The target is a DUF6193 family natural product biosynthesis protein from Streptomyces.

Target sequence: MPLIDGTADDLTEVARAARAWHDGAALNDIRRAAPFVHLTGRFEVPDLDPAHLTESEWQSLRQEAGELEYSWQETYQALIEAAHAEPTLRALYPFTSHWALRFSTTTRPRLTVVGPCLTASDRV

Starting binder: PIKVHLFLFKRRRGIKLIITEDSEPAEILRRKQEEIERLAEEGADDEELEERQEEFIEALEEVAENQ

Folding the sequences together gives this model.
Amino acid sequence: MPLIDGTADDLTEVARAARAWHDGAALNDIRRAAPFVHLTGRFEVPDLDPAHLTESEWQSLRQEAGELEYSWQETYQALIEAAHAEPTLRALYPFTSHWALRFSTTTRPRLTVVGPCLTASDRV
Amino acid sequence: PIKVHLFLFKRRRGIKLIITEDSEPAEILRRKQEEIERLAEEGADDEELEERQEEFIEALEEVAENQ
Repeated sequence: MPLIDGTADDLTEVARAARAWHDGAALNDIRRAAPFVHLTGRFEVPDLDPAHLTESEWQSLRQEAGELEYSWQETYQALIEAAHAEPTLRALYPFTSHWALRFSTTTRPRLTVVGPCLTASDRV
Repeated sequence: PIKVHLFLFKRRRGIKLIITEDSEPAEILRRKQEEIERLAEEGADDEELEERQEEFIEALEEVAENQ
């Protein structure tokens, strides 16, 4: 899952961001050097600790839910926050498929899906 | 207009581009990315993947310079 994403129409800006990232620049330095990028809300987890990767993914989902511009944004955000408030669910690695919230006992790239598949009622 | 979507990943400082242009330079870049993804799935070590990504970045810089 990406830490940063963005869209540009200038390969020079893209190459600059990619070079800096490859060479070890920190997230905030990339954002300053390449204003077209968007921080996803994930944070770096250098040791790849599964609990911290899970926390990082929750932070990203919560940020995304708050940024949506669809009419069902508030209902979806309430679902994400309610699931995050439950300690058993918060401890699982979260992901979405067609805006349904699902859970895994493992992190990417090989998910082991468990538990409920949660959907917000009336996304229209 | 041409759009390039950039994604930066934590794992191995990974980079993904999606390029909407249908050109020979864009195809070269896509093929280099596909090779990196294939090697990662096959379990290539981090040093090899870093070297392939350096080559990809060099190609990207050259394409950008020639635009």

All structures and binding effects here are model predictions, and experiments might show something different.

## Mutant 1: F9S and L60K

With F9S and L60K made together, the binder was predicted to bind far worse, and the starting sequence remained the working design. F9, on the binder's first strand, had rested against target M1 and P2, with a backbone hydrogen bond to W21. L60, on its second helix, had lain against target V14 and A15. The mutant could not be placed on the target with any confidence. Trading hydrophobic side chains for a small polar one and a charged one probably undermined the packing, but the blame could not be divided between them.

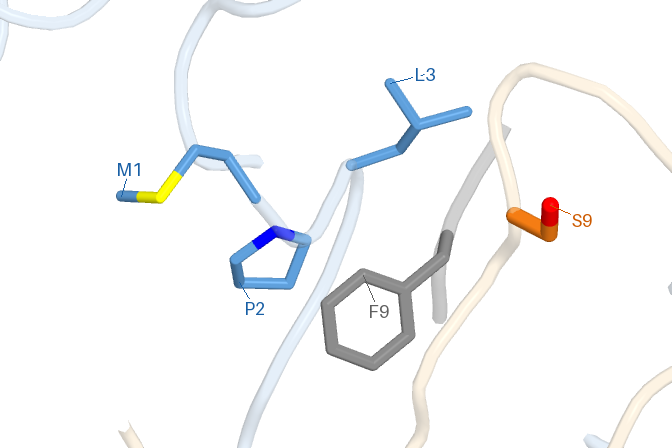
Binder F9S near target M1, P2 and L3, with the old side chain in gray, the new one in orange and target residues in blue. Each close-up shows one of several predicted models, with close polar atoms joined by dashes; only those that persist from model to model count as bonds in the text.

## Mutant 2: Q53R and E54I

The affinity of the Q53R/E54I mutant was estimated to be lower than the working design's, so it was dropped. Both original residues, on the binder's second helix, had touched and hydrogen bonded to target H22, and E54 had also formed a salt bridge with target R19. R53 found no stable contact, while I54 only leaned on H22. Losing the polar interactions was a plausible cause, though neither mutation was isolated.

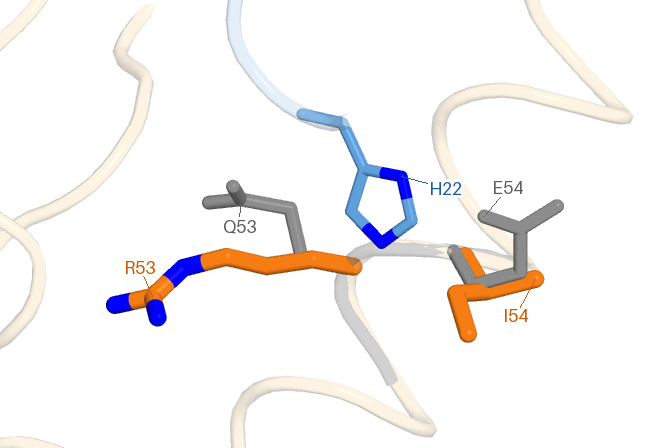
Q53R and E54I near target H22, with the old binder laid onto the new pose.

## Mutant 3: E54D

E54D alone appeared in the prediction to bind about as strongly as the working design, which stayed unchanged. The shorter aspartate kept the salt bridge to target R19 and still touched H22. It lost the hydrogen bond to H22, but also no longer sat close to the like-charged target D23. This suggested that the negative charge mattered more than side chain length.

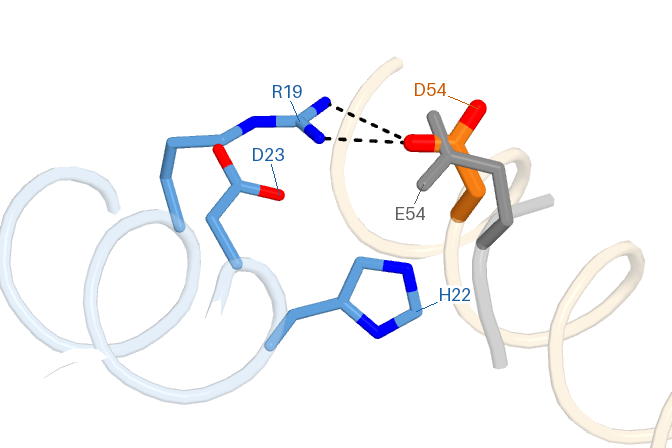
E54D with target R19, H22 and D23.

## Mutant 4: E54Y

With E54Y, the modelled complex seemed more loosely bound, and the mutation was not kept. Tyrosine lay against target H22 but gave up the hydrogen bond to it and the salt bridge to R19. Binder Q53 also lost hold of H22, and binder K10 came away from target E44. Taken with the aspartate and isoleucine results, this implied that position 54 needed an acid facing R19.

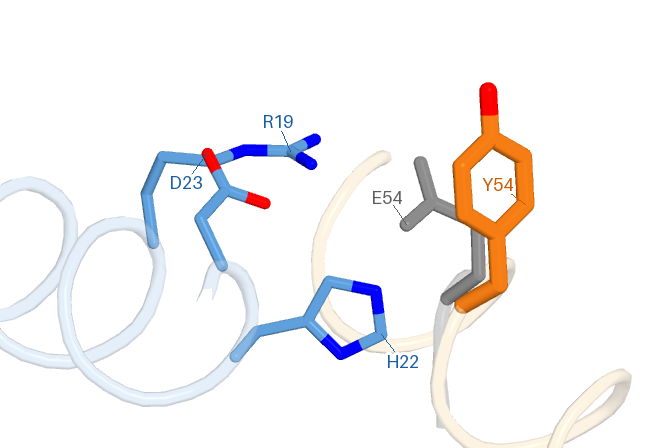
E54Y with target R19, H22 and D23.

## Mutant 5: Q67A

When Q67A was made, the binder was expected to bind equally well, and the working design stood. The C-terminal glutamine had touched target L11, whereas alanine made no lasting contact. Elsewhere, binder E61 packed against target R19. A chain end is often mobile, so its contact with L11 may have been worth little.

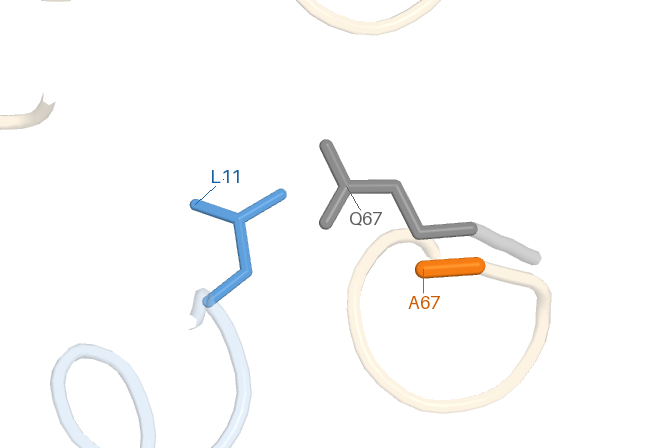
Q67A near target L11.

## Mutant 6: E58D

The estimated affinity of E58D was close to that of the working design, and it was not adopted. E58, on the binder's second helix, had only grazed target R19. Aspartate formed a salt bridge there, while binder I57 lost contact with target A18. Since binder E54 and E61 already paired with R19, another acid may have had little to add.

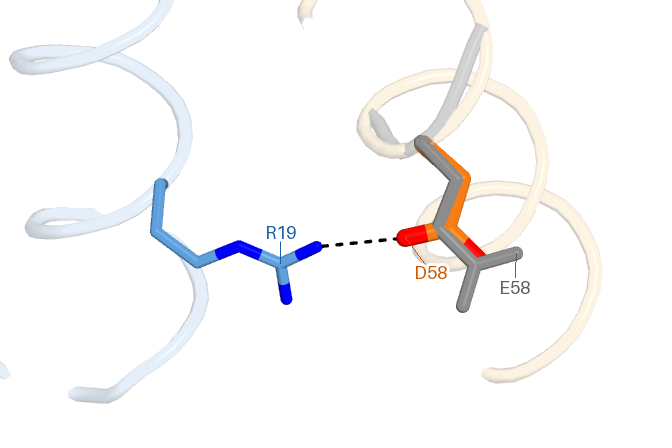
E58D near target R19, with the old binder laid onto the new pose.

## Mutant 7: G14R and E58K

The G14R/E58K mutant seemed, as modelled, to bind about as strongly as the working design, which was retained. G14, on the binder's second strand, had made a backbone hydrogen bond to target W21, but arginine hardly reached that residue. K58 only brushed target R19, as the glutamate had. Binder E54 and I57 lost their packing on target H22 and A18, respectively. That even a charge reversal was tolerated suggested position 58 was peripheral.

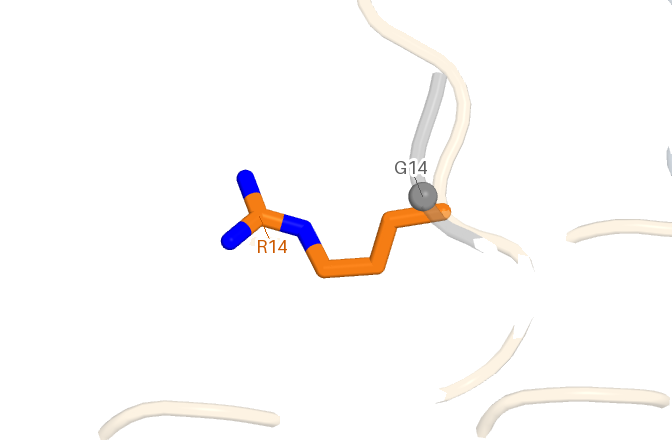
G14R, with no target residue close enough to be drawn.

## Mutant 8: L17F

With L17F, the predicted complex was more loosely bound, so leucine stayed. L17, on the binder's second strand, had sat against target V14. Phenylalanine kept no steady contact, and binder K10 also left target E44. The larger, rigid ring may have fitted poorly in a space that suited leucine, disturbing more than its own contact.

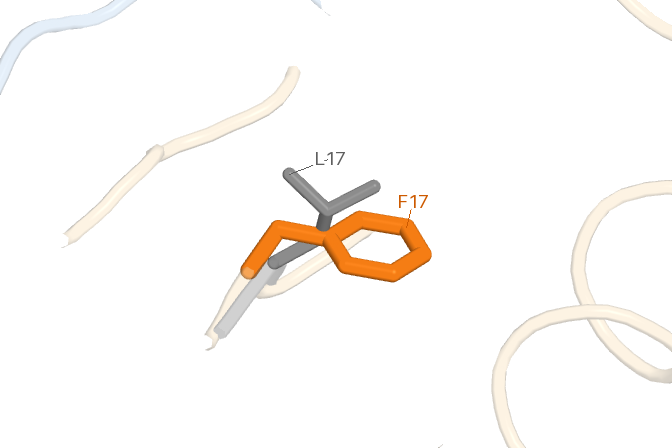
L17F, with the old binder laid onto the new pose and no target residue close enough to be drawn.

## Mutant 9: Q53Y

Once Q53Y was made, the binder was predicted to bind better, and this became the working design. Glutamine had packed against target H22 and hydrogen bonded to it, yet tyrosine only skimmed it. Binder K10 lost its contact with target E44 as well. The contacts did not explain the gain, but they did suggest that a hydrogen bond from position 53 was dispensable.

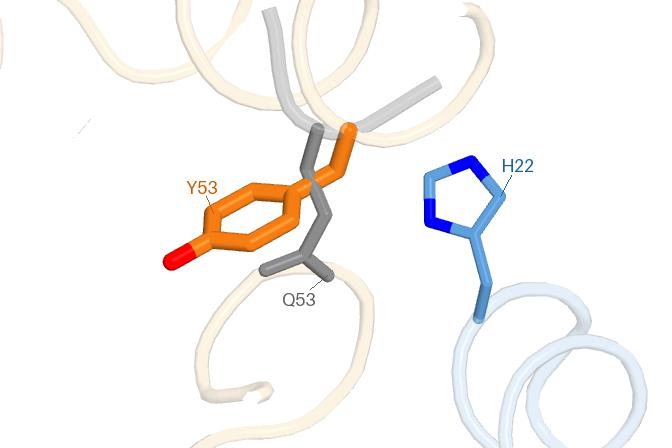
Q53Y near target H22.

## Mutant 10: H5E

The affinity of H5E was estimated to be higher than the working design's, and it was carried forward alongside Q53Y. H5, on the binder's first strand, had touched and hydrogen bonded to target T7. Glutamate lay against target P2 instead, and the pose shifted.

The binder's strand, which paired backbone to backbone with a target strand, slid by two residues. Binder I2 took over the pairing with target A8 from V4 and packed against target V14. Binder V4 took over target G6 from L6, which left target F36 and now paired with L3 and I4. A two-residue slide keeps side chains on the same face of a sheet, so hydrophobic residues still pointed at the target. The gain probably came from this new register more than from the glutamate's own contact.

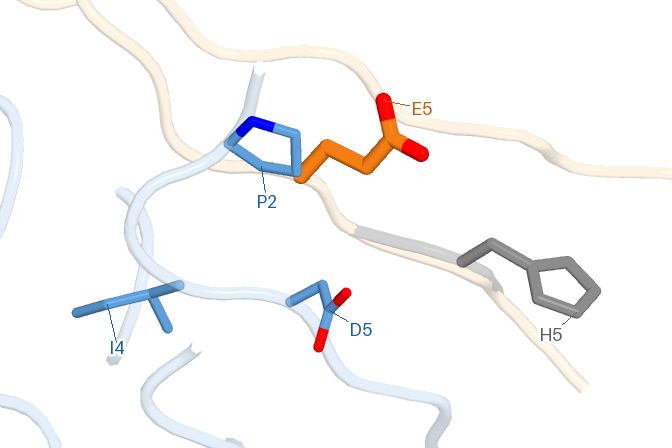
H5E with target P2, I4 and D5, with the old binder laid onto the new pose.

## Mutant 11: K3T

K3T appeared to bind about as strongly as the working design in the prediction, and was set aside. K3, on the binder's first strand, had scarcely touched target G6 and T7, while threonine hydrogen bonded to T7. Binder V63 gained contact with target L11, but binder V4 and L17 lost their packing on target G6 and V14. These small changes may have cancelled out.

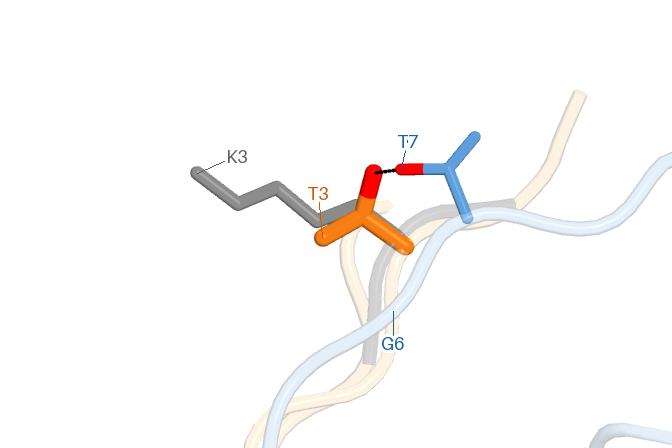
K3T with target G6 and T7.

## Mutant 12: L6I

With L6I, the computed complex seemed more loosely bound, and the mutation was discarded. Binder L6 had paired with the backbone of target L3 and I4 and nestled against I4 and W21. Isoleucine lost all of this and touched target F36 instead. Binder F7 replaced E5 against target P2, and binder I2 and V4 lost their packing on target V14 and G6. Isoleucine branches right next to the backbone, and that shape probably suited the new strand register less well, despite being just as hydrophobic.

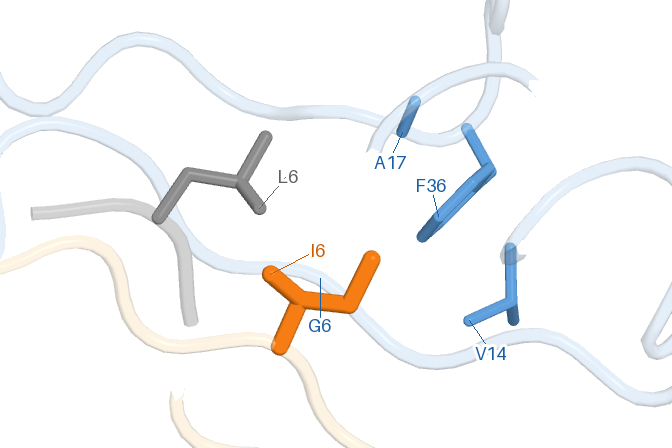
L6I with target G6, V14, A17 and F36, with the old binder laid onto the new pose.

## Mutant 13: A64P

When A64P was introduced, the binder was predicted to bind far worse, so alanine stayed. A64, near the end of the binder's second helix, had sat against target L11. Proline made no steady contact, although binder V63 now touched L11. Farther away, binder V4 and L8 lost their packing on target G6 and E44, and binder R11 lost a hydrogen bond to the backbone of target P46. Proline cannot donate a helical hydrogen bond, so it likely distorted the helix end and unsettled the wider interface.

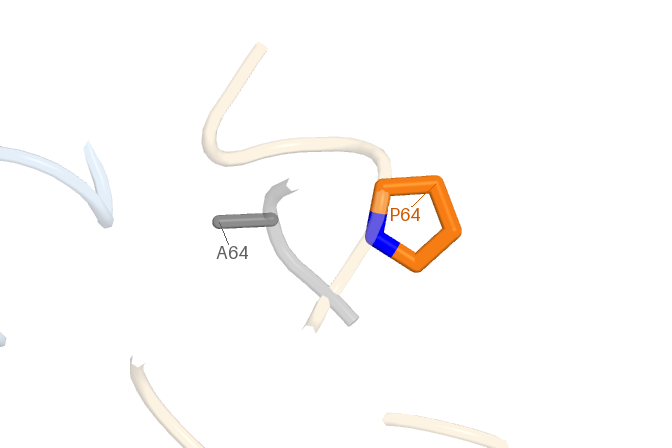
A64P, with no target residue close enough to be drawn.

## Mutant 14: K3H and L8Q

The estimated affinity of the K3H/L8Q mutant was higher than the working design's, and both mutations, on the binder's first strand, were carried forward. Where lysine had made only glancing contact, H3 lay against target D5 and G6 and hydrogen bonded to T7 and the G6 backbone. L8 had rested on target W21 and E44, whereas Q8 packed against target V45 and hydrogen bonded to its backbone. Binder V4's packing on G6 and R11's bond to target P46 were lost. Both new side chains could satisfy polar backbone groups, so either might have helped.

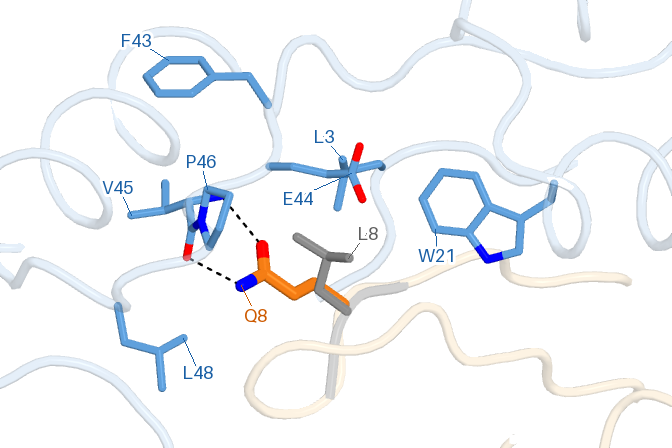
L8Q with target L3, W21, F43, E44, V45, P46 and L48.

## Mutant 15: E61D and Q67R

The E61D/Q67R mutant seemed, as modelled, to bind less strongly than the working design and was not kept. On the binder's second helix, D61 preserved the salt bridge to target R19. Q67 had by now been hydrogen bonding to target D10 and T12, and arginine gave that up to lie against L11. Binder L17 and L60 both left target V14, while I57 gained A18 and E54 moved away from D23. The shorter acid or the altered terminus may have nudged the helix, but their effects could not be separated.

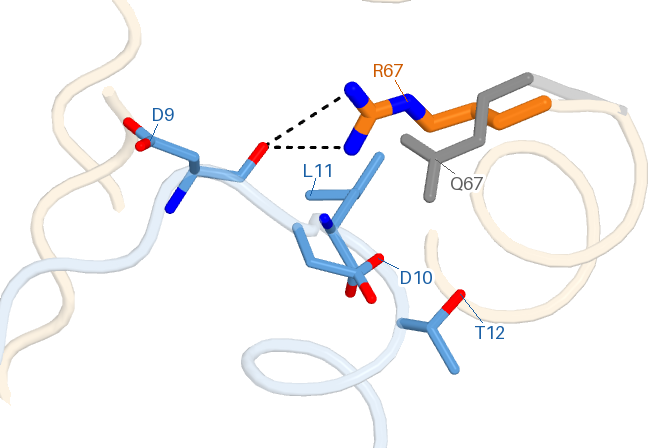
Q67R with target D9, D10, L11 and T12.

## Mutant 16: P1S

With P1S, the predicted complex seemed just as tightly bound, and the working design did not change. Proline and serine alike only brushed target T7, A8 and D9. The binder's N-terminal side chain apparently contributed little.

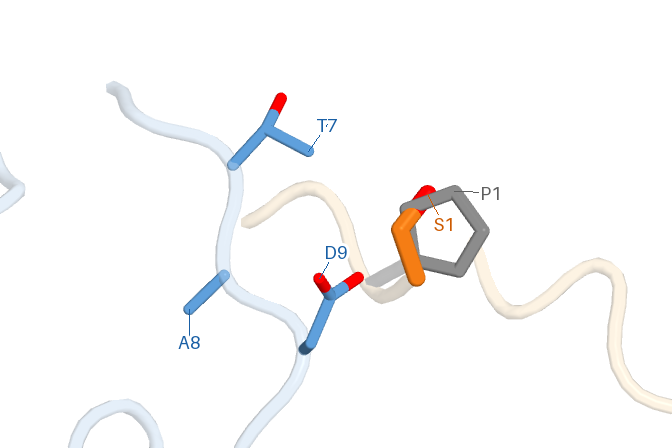
P1S near target T7, A8 and D9.

## Mutant 17: H3S

When H3S was made, the binder was expected to bind equally well, and histidine was retained. Serine kept the hydrogen bond to target T7 but lost the contacts with D5 and G6, and binder L17 came off target V14. The histidine ring therefore looked unnecessary. Together with K3T, this hinted that L8Q had driven the gain in mutant 14, although it was never tested alone.

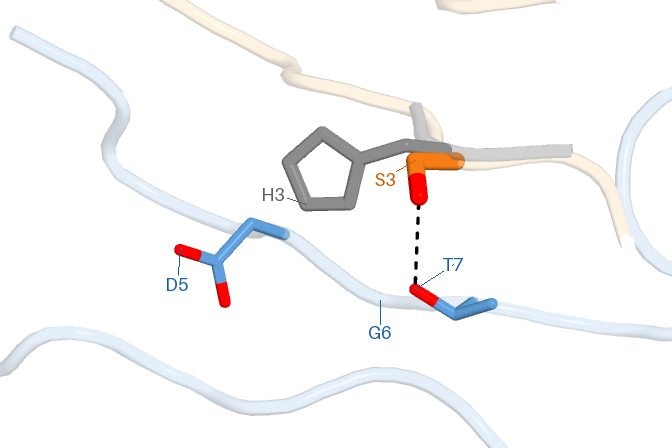
H3S with target D5, G6 and T7.

## What the predictions favored

The best design overall was mutant 14, carrying K3H, H5E, L8Q and Q53Y. It had a confidently modelled interface and was predicted to bind far better than the start.

Final binder: PIHVELFQFKRRRGIKLIITEDSEPAEILRRKQEEIERLAEEGADDEELEERYEEFIEALEEVAENQ

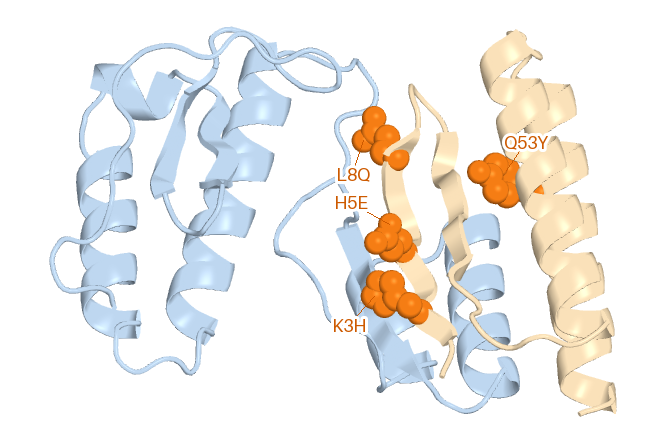
The whole final complex, with the target in pale blue, the binder in pale orange and the side chains that differ from the start as orange spheres.

The predictions favored a binder strand paired with the target's N-terminal strand, in the register that came with E5. Hydrophobic I2, V4 and L6 bonded to the target backbone and packed against target L11, V14, F36, I4 and W21, with leucine preferred to isoleucine at 6. Position 3 accepted histidine or serine facing target T7, and glutamine at 8 reached the V45 backbone. On the second strand, binder R13 paired with target E44, I15 covered A18 and W21, and position 17 preferred leucine to phenylalanine.

Along the binder's helix, the predictions favored an acid at 54 facing target R19, and tyrosine over glutamine at 53. The best design also kept E61 on R19 and nonpolar I57, L60, V63 and A64 against the target's helix. Binder positions 1 and 58 were tolerant. The changes to avoid were an uncharged residue at 54, proline at 64, and the combinations F9S/L60K and E61D/Q67R.